The target was a PemK/MazF family toxin from a type II toxin-antitoxin system of Alphaproteobacteria. Its binding site spanned helices, strands and loops, and combined hydrophobic patches with polar side chains and exposed backbone.

Target sequence: MSGYVPDAGDIIWIDMSPQAGQETAFRHPAVVLTPSYYSVATGLALIVPMTTKAKGGSFEVPMRGEQRAKGVVLANELRTVDYAARNAEKFDRCPSDVLRTIRDIGEALVRGE

Starting 64-residue minibinder: MSKIERLRKEFLEQFAIDPIVLYWIFFHAGFKEEAKEQLRKILKELPEKRRGFFKRALKELEAQ

This is the structural model for those sequences.
Amino acid sequence: MSGYVPDAGDIIWIDMSPQAGQETAFRHPAVVLTPSYYSVATGLALIVPMTTKAKGGSFEVPMRGEQRAKGVVLANELRTVDYAARNAEKFDRCPSDVLRTIRDIGEALVRGE
Amino acid sequence: MSKIERLRKEFLEQFAIDPIVLYWIFFHAGFKEEAKEQLRKILKELPEKRRGFFKRALKELEAQ
């Protein structure tokens, strides 16, 4: 059993290859949306990726400047991951206002508002 | 179709093959029937070891 369980608001490095465990997998930063109790129960976490290559899209949420993690969160690119198989490693913490904005975008899209 | 309706359709369609994402979104937005539909899909596809949380979630929503 791995020692790390993702919790909502964690910023993690995670292998983003199509298949978990590939030796050529690239580490990518992402924000965890699910609480730790969900991850304990399922072995899964929901994440949204970060990028330093902002394109000005409607769903890009800037990470605030004092974090080690830099760039924007792609709030519409939610993904379910087996965090242990993808070697998730926490390295930072998402500010609460950024996390709220990410969640608000997802809810607004579903509501059609 | 309005811009908002088109964005919603595109957003939901990108997760057509990931019902766990759709369950999360629908559940937290308060769309119970849509969330239940996704839970049923999840339970058809996941290994037994991962199903417990989702079985309980479906049972709870069905009781409402």
């Amino acid at each position: 059993m791995s020692g790390y369980v993702p919790d909502a608001g964690d910023i993690i490095w995670i292998d983003m290859s199509p298949q978990a465990g590939q030796e050529t997998a690239f580490r990518h930063p992402a924000v965890v949306l699910t609480p730790s109790y969900y991850s304990v129960a399922t072995g899964l976490a929901l994440i949204v990726p970060m990028t330093t290559k902002a394109k000005g899209g409607s769903f890009e949420v800037p990470m605030r400047g004092e974090q080690r993690a830099k760039g924007v969160v792609l709030a519409n690119e939610l993904r379910t991951v087996d965090y242990a198989a993808r070697n998730a490693e926490k390295f930072d913490r998402c500010p609460s206002d950024v996390l709220r904005t990410i969640r608000d975008i997802g809810e607004a899209l579903v509501r059609g508002e | 179709m309005s811009k908002i309706e088109r964005l919603r359709k595109e957003f939901l369609e990108q997760f057509a093959i990931d019902p766990i994402v759709l369950y999360w979104i629908f559940f937290h937005a308060g769309f119970k029937e849509e969330a239940k539909e996704q839970l049923r899909k999840i339970l058809k596809e996941l290994p037994e070891k991962r199903r417990g949380f989702f079985k309980r979630a479906l049972k709870e929503l069905e009781a409402q």

Helices 1 and 2 of the binder lay against target L78 and V110 and their surroundings, while helix 4 met target Y38, T42 and D82. The structures and outcomes described here were all computed, not measured. Each variant was made from, and compared with, the best design at that point, called the reference.

The first variant carried L7D in helix 1, where the leucine had grazed target F59 and L109. Predicted affinity fell, and the starting design remained the reference. The variant could not be placed reliably on the target, but a carboxylate was probably unwelcome beside two hydrophobic side chains.

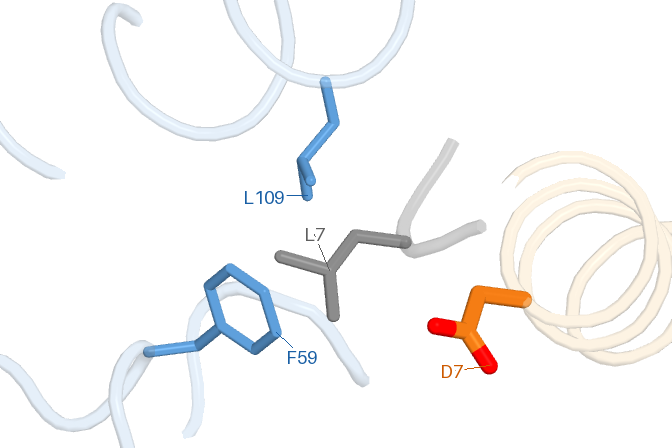
Binder L7D overlaid on the reference pose, with the old side chain gray, the new one orange, and target F59 and L109 blue. These views use one predicted model apiece and draw its polar contacts as dashes; a bond that most other predictions lack is treated as absent in the text.

R50S replaced a helix 4 arginine that had hydrogen-bonded to the backbone of target T42, rested against L44 and formed a salt bridge with D82. This variant ranked lower. Its binding mode was uncertain, though serine presumably lacked the reach and charge to maintain those interactions.

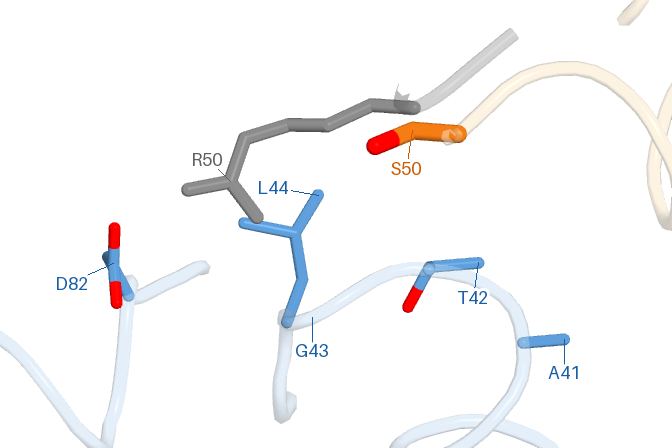
Binder R50S with target T42, G43, L44 and D82.

F15T, F31R and F54W changed three phenylalanines together. Binder F15 had contacted target L78, F31 had reached from a loop to target V110 and R111, and F54 had met target Y38 and T42. Predicted affinity dropped. No dependable complex emerged, and any loss of hydrophobic fit could not be traced to one replacement.

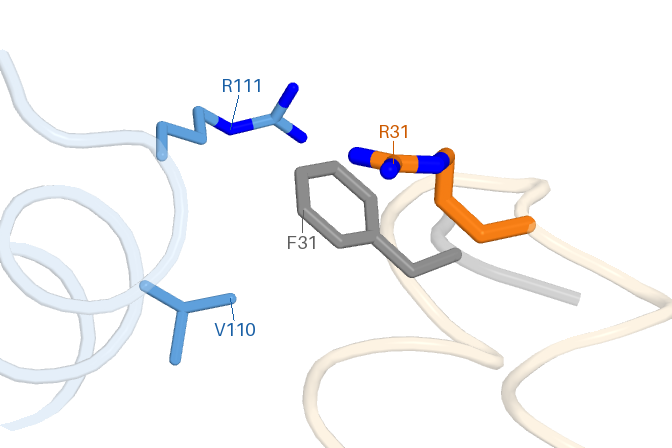
Binder F31R overlaid on the reference pose beside target V110 and R111.

F31P altered only the loop residue lying against target V110 and R111. It ranked below the reference. The new contacts were unresolved, but proline may have given up useful packing or distorted the loop.

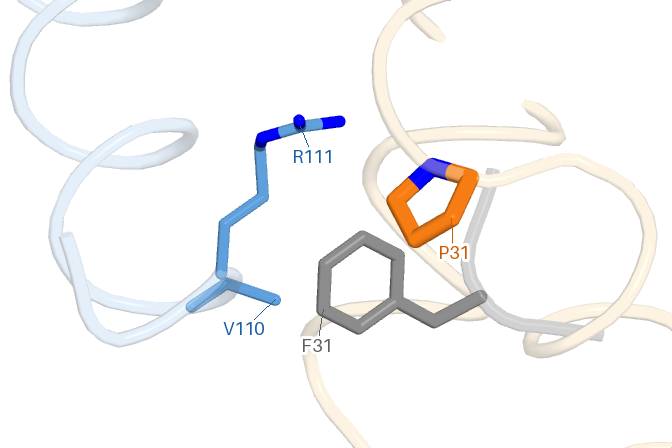
Binder F31P with target V110 and R111.

With R50K, lysine replaced the arginine that had engaged target T42, L44 and D82. The result was a fall in predicted affinity, with no clear bound arrangement. Together with R50S, this suggested that positive charge was insufficient, and that arginine's branched guanidinium group was better able to bridge the target's backbone and carboxylate.

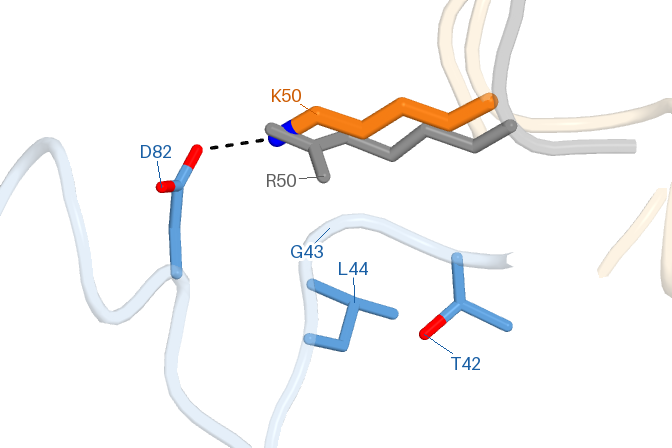
Binder R50K with target T42, G43, L44 and D82.

The next variant combined R8M, F11Y and F15I in helix 1. Binder R8 had contacted target L109 and V110, hydrogen-bonding to the latter's backbone, while F11 had covered target N76, L78 and L109, and F15 had met target L78. The combination ranked lower, and its placement was unreliable. Losing arginine's hydrogen bond or burying tyrosine's hydroxyl could have contributed, but the effects were not separable.

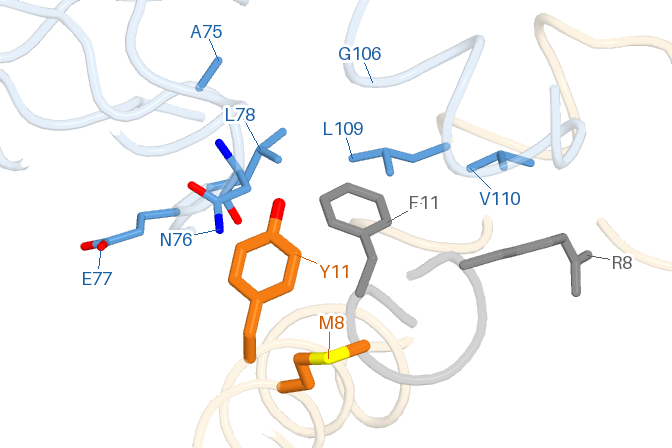
Binder F11Y and R8M overlaid on the reference pose near target N76, L78, L109 and V110.

W24Y exchanged the helix 2 tryptophan that had rested on target T34, P35 and L46. Predicted affinity declined, leaving the starting design in place. Although the modelled contacts could not be trusted, the smaller ring probably covered this patch less fully.

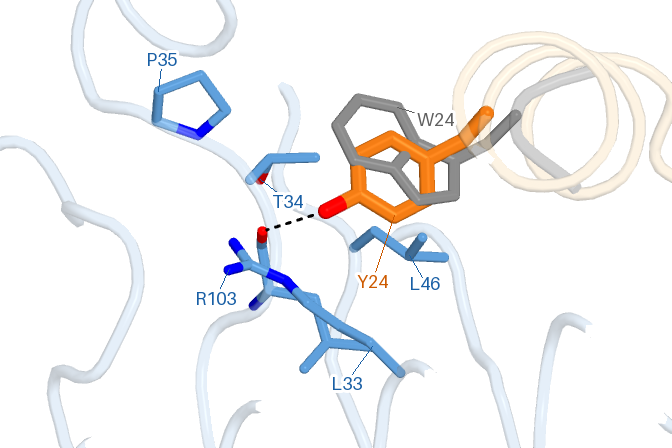
Binder W24Y with target L33, T34, P35, L46 and R103.

F15H put histidine in place of the helix 1 phenylalanine that had touched target L78. Predicted affinity rose, and this variant became the reference. H15 kept that contact and added a hydrogen bond to the backbone of target N76. Binder R8 also gained contact with target G112, and binder F11 with target V110. A ring able both to pack and to hydrogen-bond appeared to suit this partly polar edge.

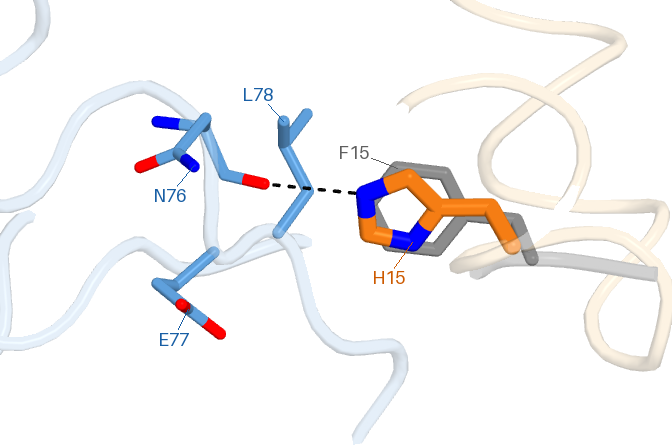
Binder F15H with target N76, E77 and L78.

On that background, Q14R replaced the neighbouring glutamine, which had only brushed target N76 and E77. The ranking was essentially unchanged, so the replacement was not kept. R14 lay against target E77 without forming a salt bridge, and this peripheral contact apparently added little.

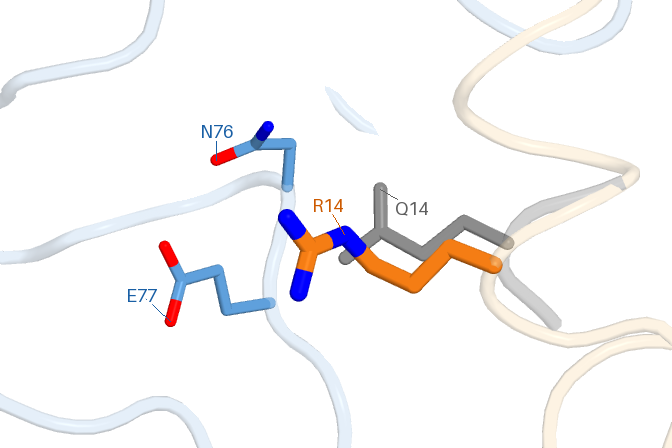
Binder Q14R with target N76 and E77.

Q14E, V21P and R50T were then combined. Binder Q14 had skimmed target N76 and E77, and V21 had sat against target L78 and R79. Binder R50 had engaged target L44, D82 and the backbones of T42 and G43. Predicted affinity fell sharply, and no credible complex was obtained. Proline may have disrupted helix 2 while threonine forfeited the salt bridge, although neither effect was isolated.

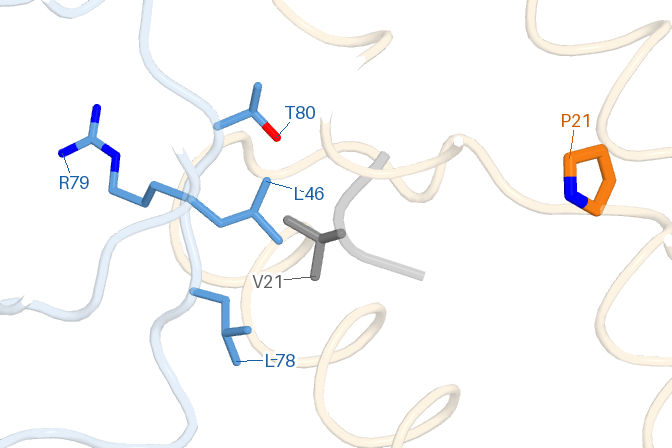
Binder V21P overlaid on the reference pose near target L46, L78, R79 and T80.

I4P changed a residue near the start of helix 1 that had touched the target's terminal G112 and E113. The variant ranked far higher and became the reference, now carrying P4 and H15. Proline touched the same two residues, and binder H15 gained contact with target E77, which hardly explained so large a gain. Proline is often accommodated in a helix's first turn and may have steadied this one.

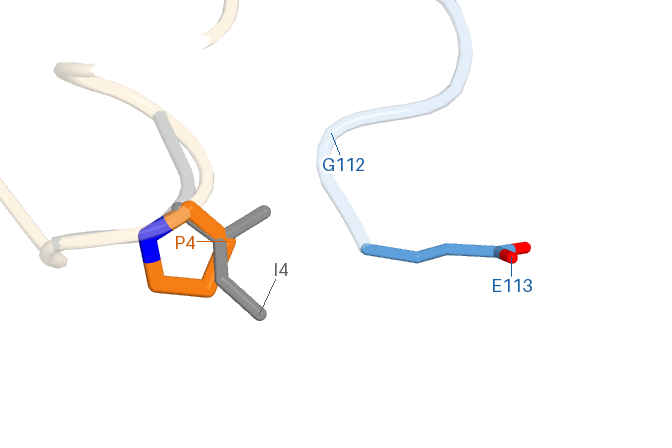
Binder I4P with target G112 and E113.

L7D was tested on this new reference, in which the leucine leaned on target F59. A steep fall in predicted affinity followed, with the binder's position left undefined. Both tests of this replacement pointed to a cost for putting charge beside a hydrophobic surface, perhaps compounded by aspartate's low helix propensity.

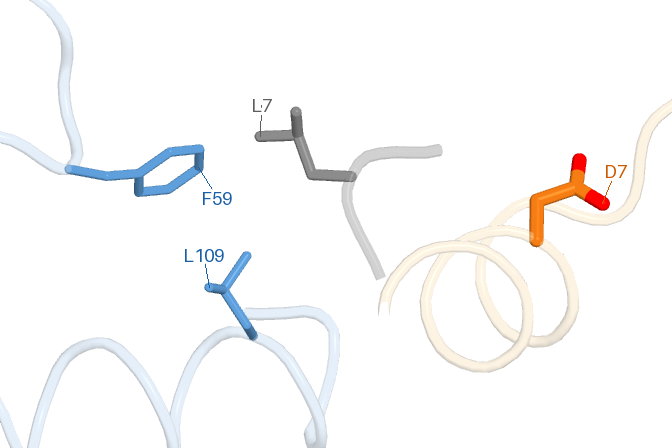
Binder L7D overlaid on the reference pose beside target F59 and L109.

Another variant combined I20A and I25L in helix 2 with F31L in the following loop. Binder I20 had contacted target T80, I25 had met target L78 and V110, and F31 had touched target R111. It ranked higher, and all three replacements were carried forward. Each position kept its partners, while L25 added target G106 and L31 added target V110.

Elsewhere, binder D18, A29 and F53 gained packing against target T80, R111 and Y37, respectively, whereas binder P4, L7 and R8 lost it against target G112, F59 and L109. Smaller or reshaped nonpolar side chains may have let helix 2 settle more snugly, but no single replacement could be credited.

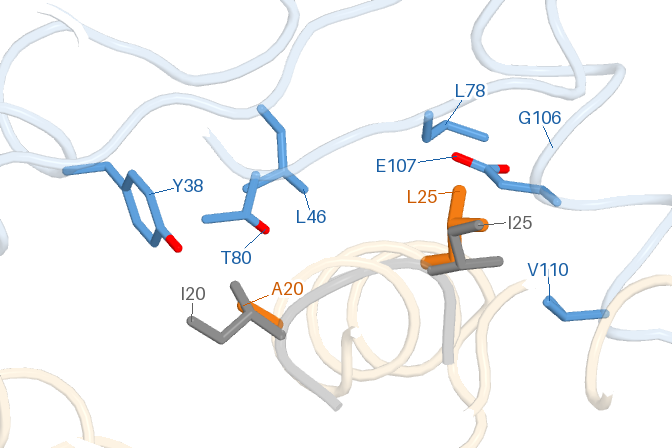
Binder I25L and I20A with target L78, T80, G106 and V110.

V21H replaced the helix 2 valine nestled among target L46, L78 and R79. This variant ranked far below the reference. No convincing bound structure was found, and the larger, more polar ring probably did not fit the space that valine had filled.

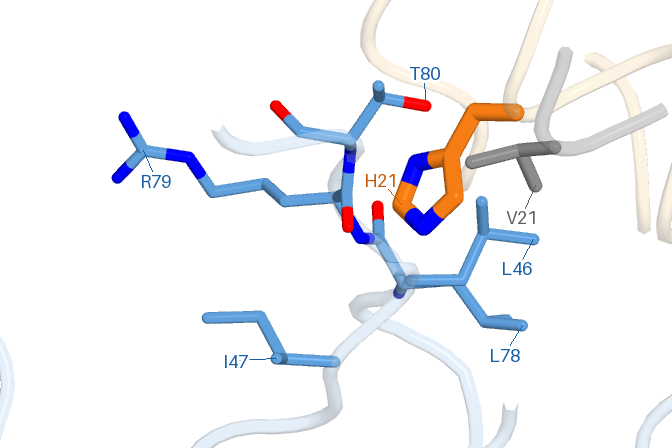
Binder V21H overlaid on the reference pose near target L46, L78 and R79.

W24Y, R50N and F54V were introduced together. Binder W24 had covered target L33, T34, L46 and R103, R50 had linked target T42, G43, L44 and D82, and F54 had rested on target Y38 and T42. Predicted affinity fell by a wide margin, and the bound geometry was uncertain. Shortening all three side chains likely sacrificed both packing and polar bonds, in line with the single replacements at positions 24 and 50.

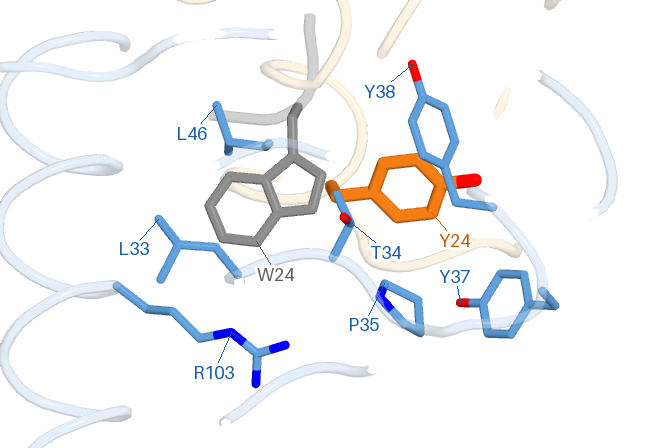
Binder W24Y with target L33, T34, L46 and R103.

E5R, L25D and F53R made up a further variant. Binder E5 had had no consistent partner, L25 had contacted target L78, G106 and V110, and F53 had lain against target Y37, Y38, A41 and T42. The variant ranked far lower and was not kept. Its contacts could not be established, but placing charges against two largely hydrophobic patches was a plausible cause.

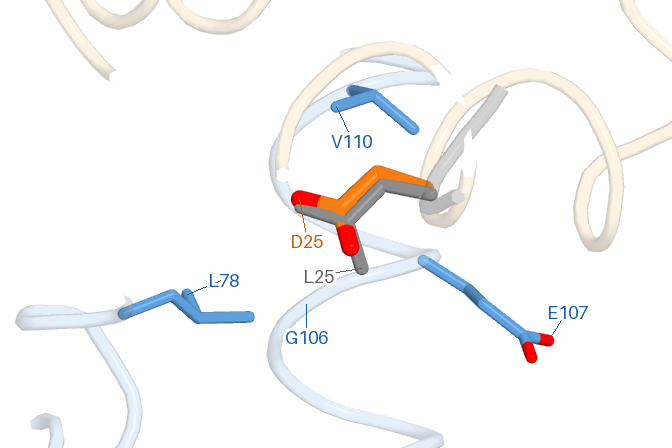
Binder L25D overlaid on the reference pose near target L78, G106, E107 and V110.

The best design overall carried I4P, F15H, I20A, I25L and F31L. It ranked far higher than the starting design, and its interface was predicted with confidence.

Final sequence: MSKPERLRKEFLEQHAIDPAVLYWLFFHAGLKEEAKEQLRKILKELPEKRRGFFKRALKELEAQ

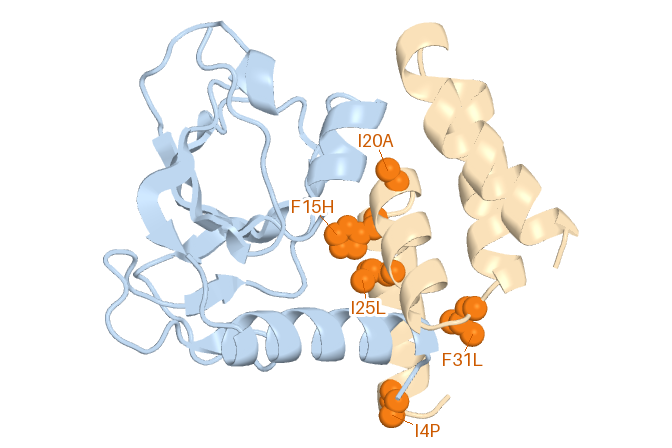
The final complex, with the target pale blue, the binder pale orange and the side chains that differ from the start as orange spheres.

Taken together, the predictions favored a close-fitting hydrophobic center, with binder F11, V21 and L25 around target L78, and binder F26 and L31 against target V110. Large aromatic side chains flanked it: binder W24 over target T34 and L46, and binder F53 and F54 over target Y38 and T42. Alanine at position 20 and leucines at 25 and 31 were supported only as a set, whereas proline at position 4 was favored on its own.

Around that center, the preferred polar side chains reached the target's backbone. Histidine at position 15 bonded to target N76 and L78, and arginine at position 50 bonded to target T42 and G43 while pairing with D82, outranking both lysine and serine. Binder R8 and D18 added hydrogen bonds to target V110 and T80, though neither was tested alone. The predictions disfavored aspartate at binder position 7, histidine at 21, tyrosine at 24 and proline at 31. Combined replacements also argued, less directly, against proline within helix 2 and against charged side chains at the hydrophobic positions 25, 31 and 53.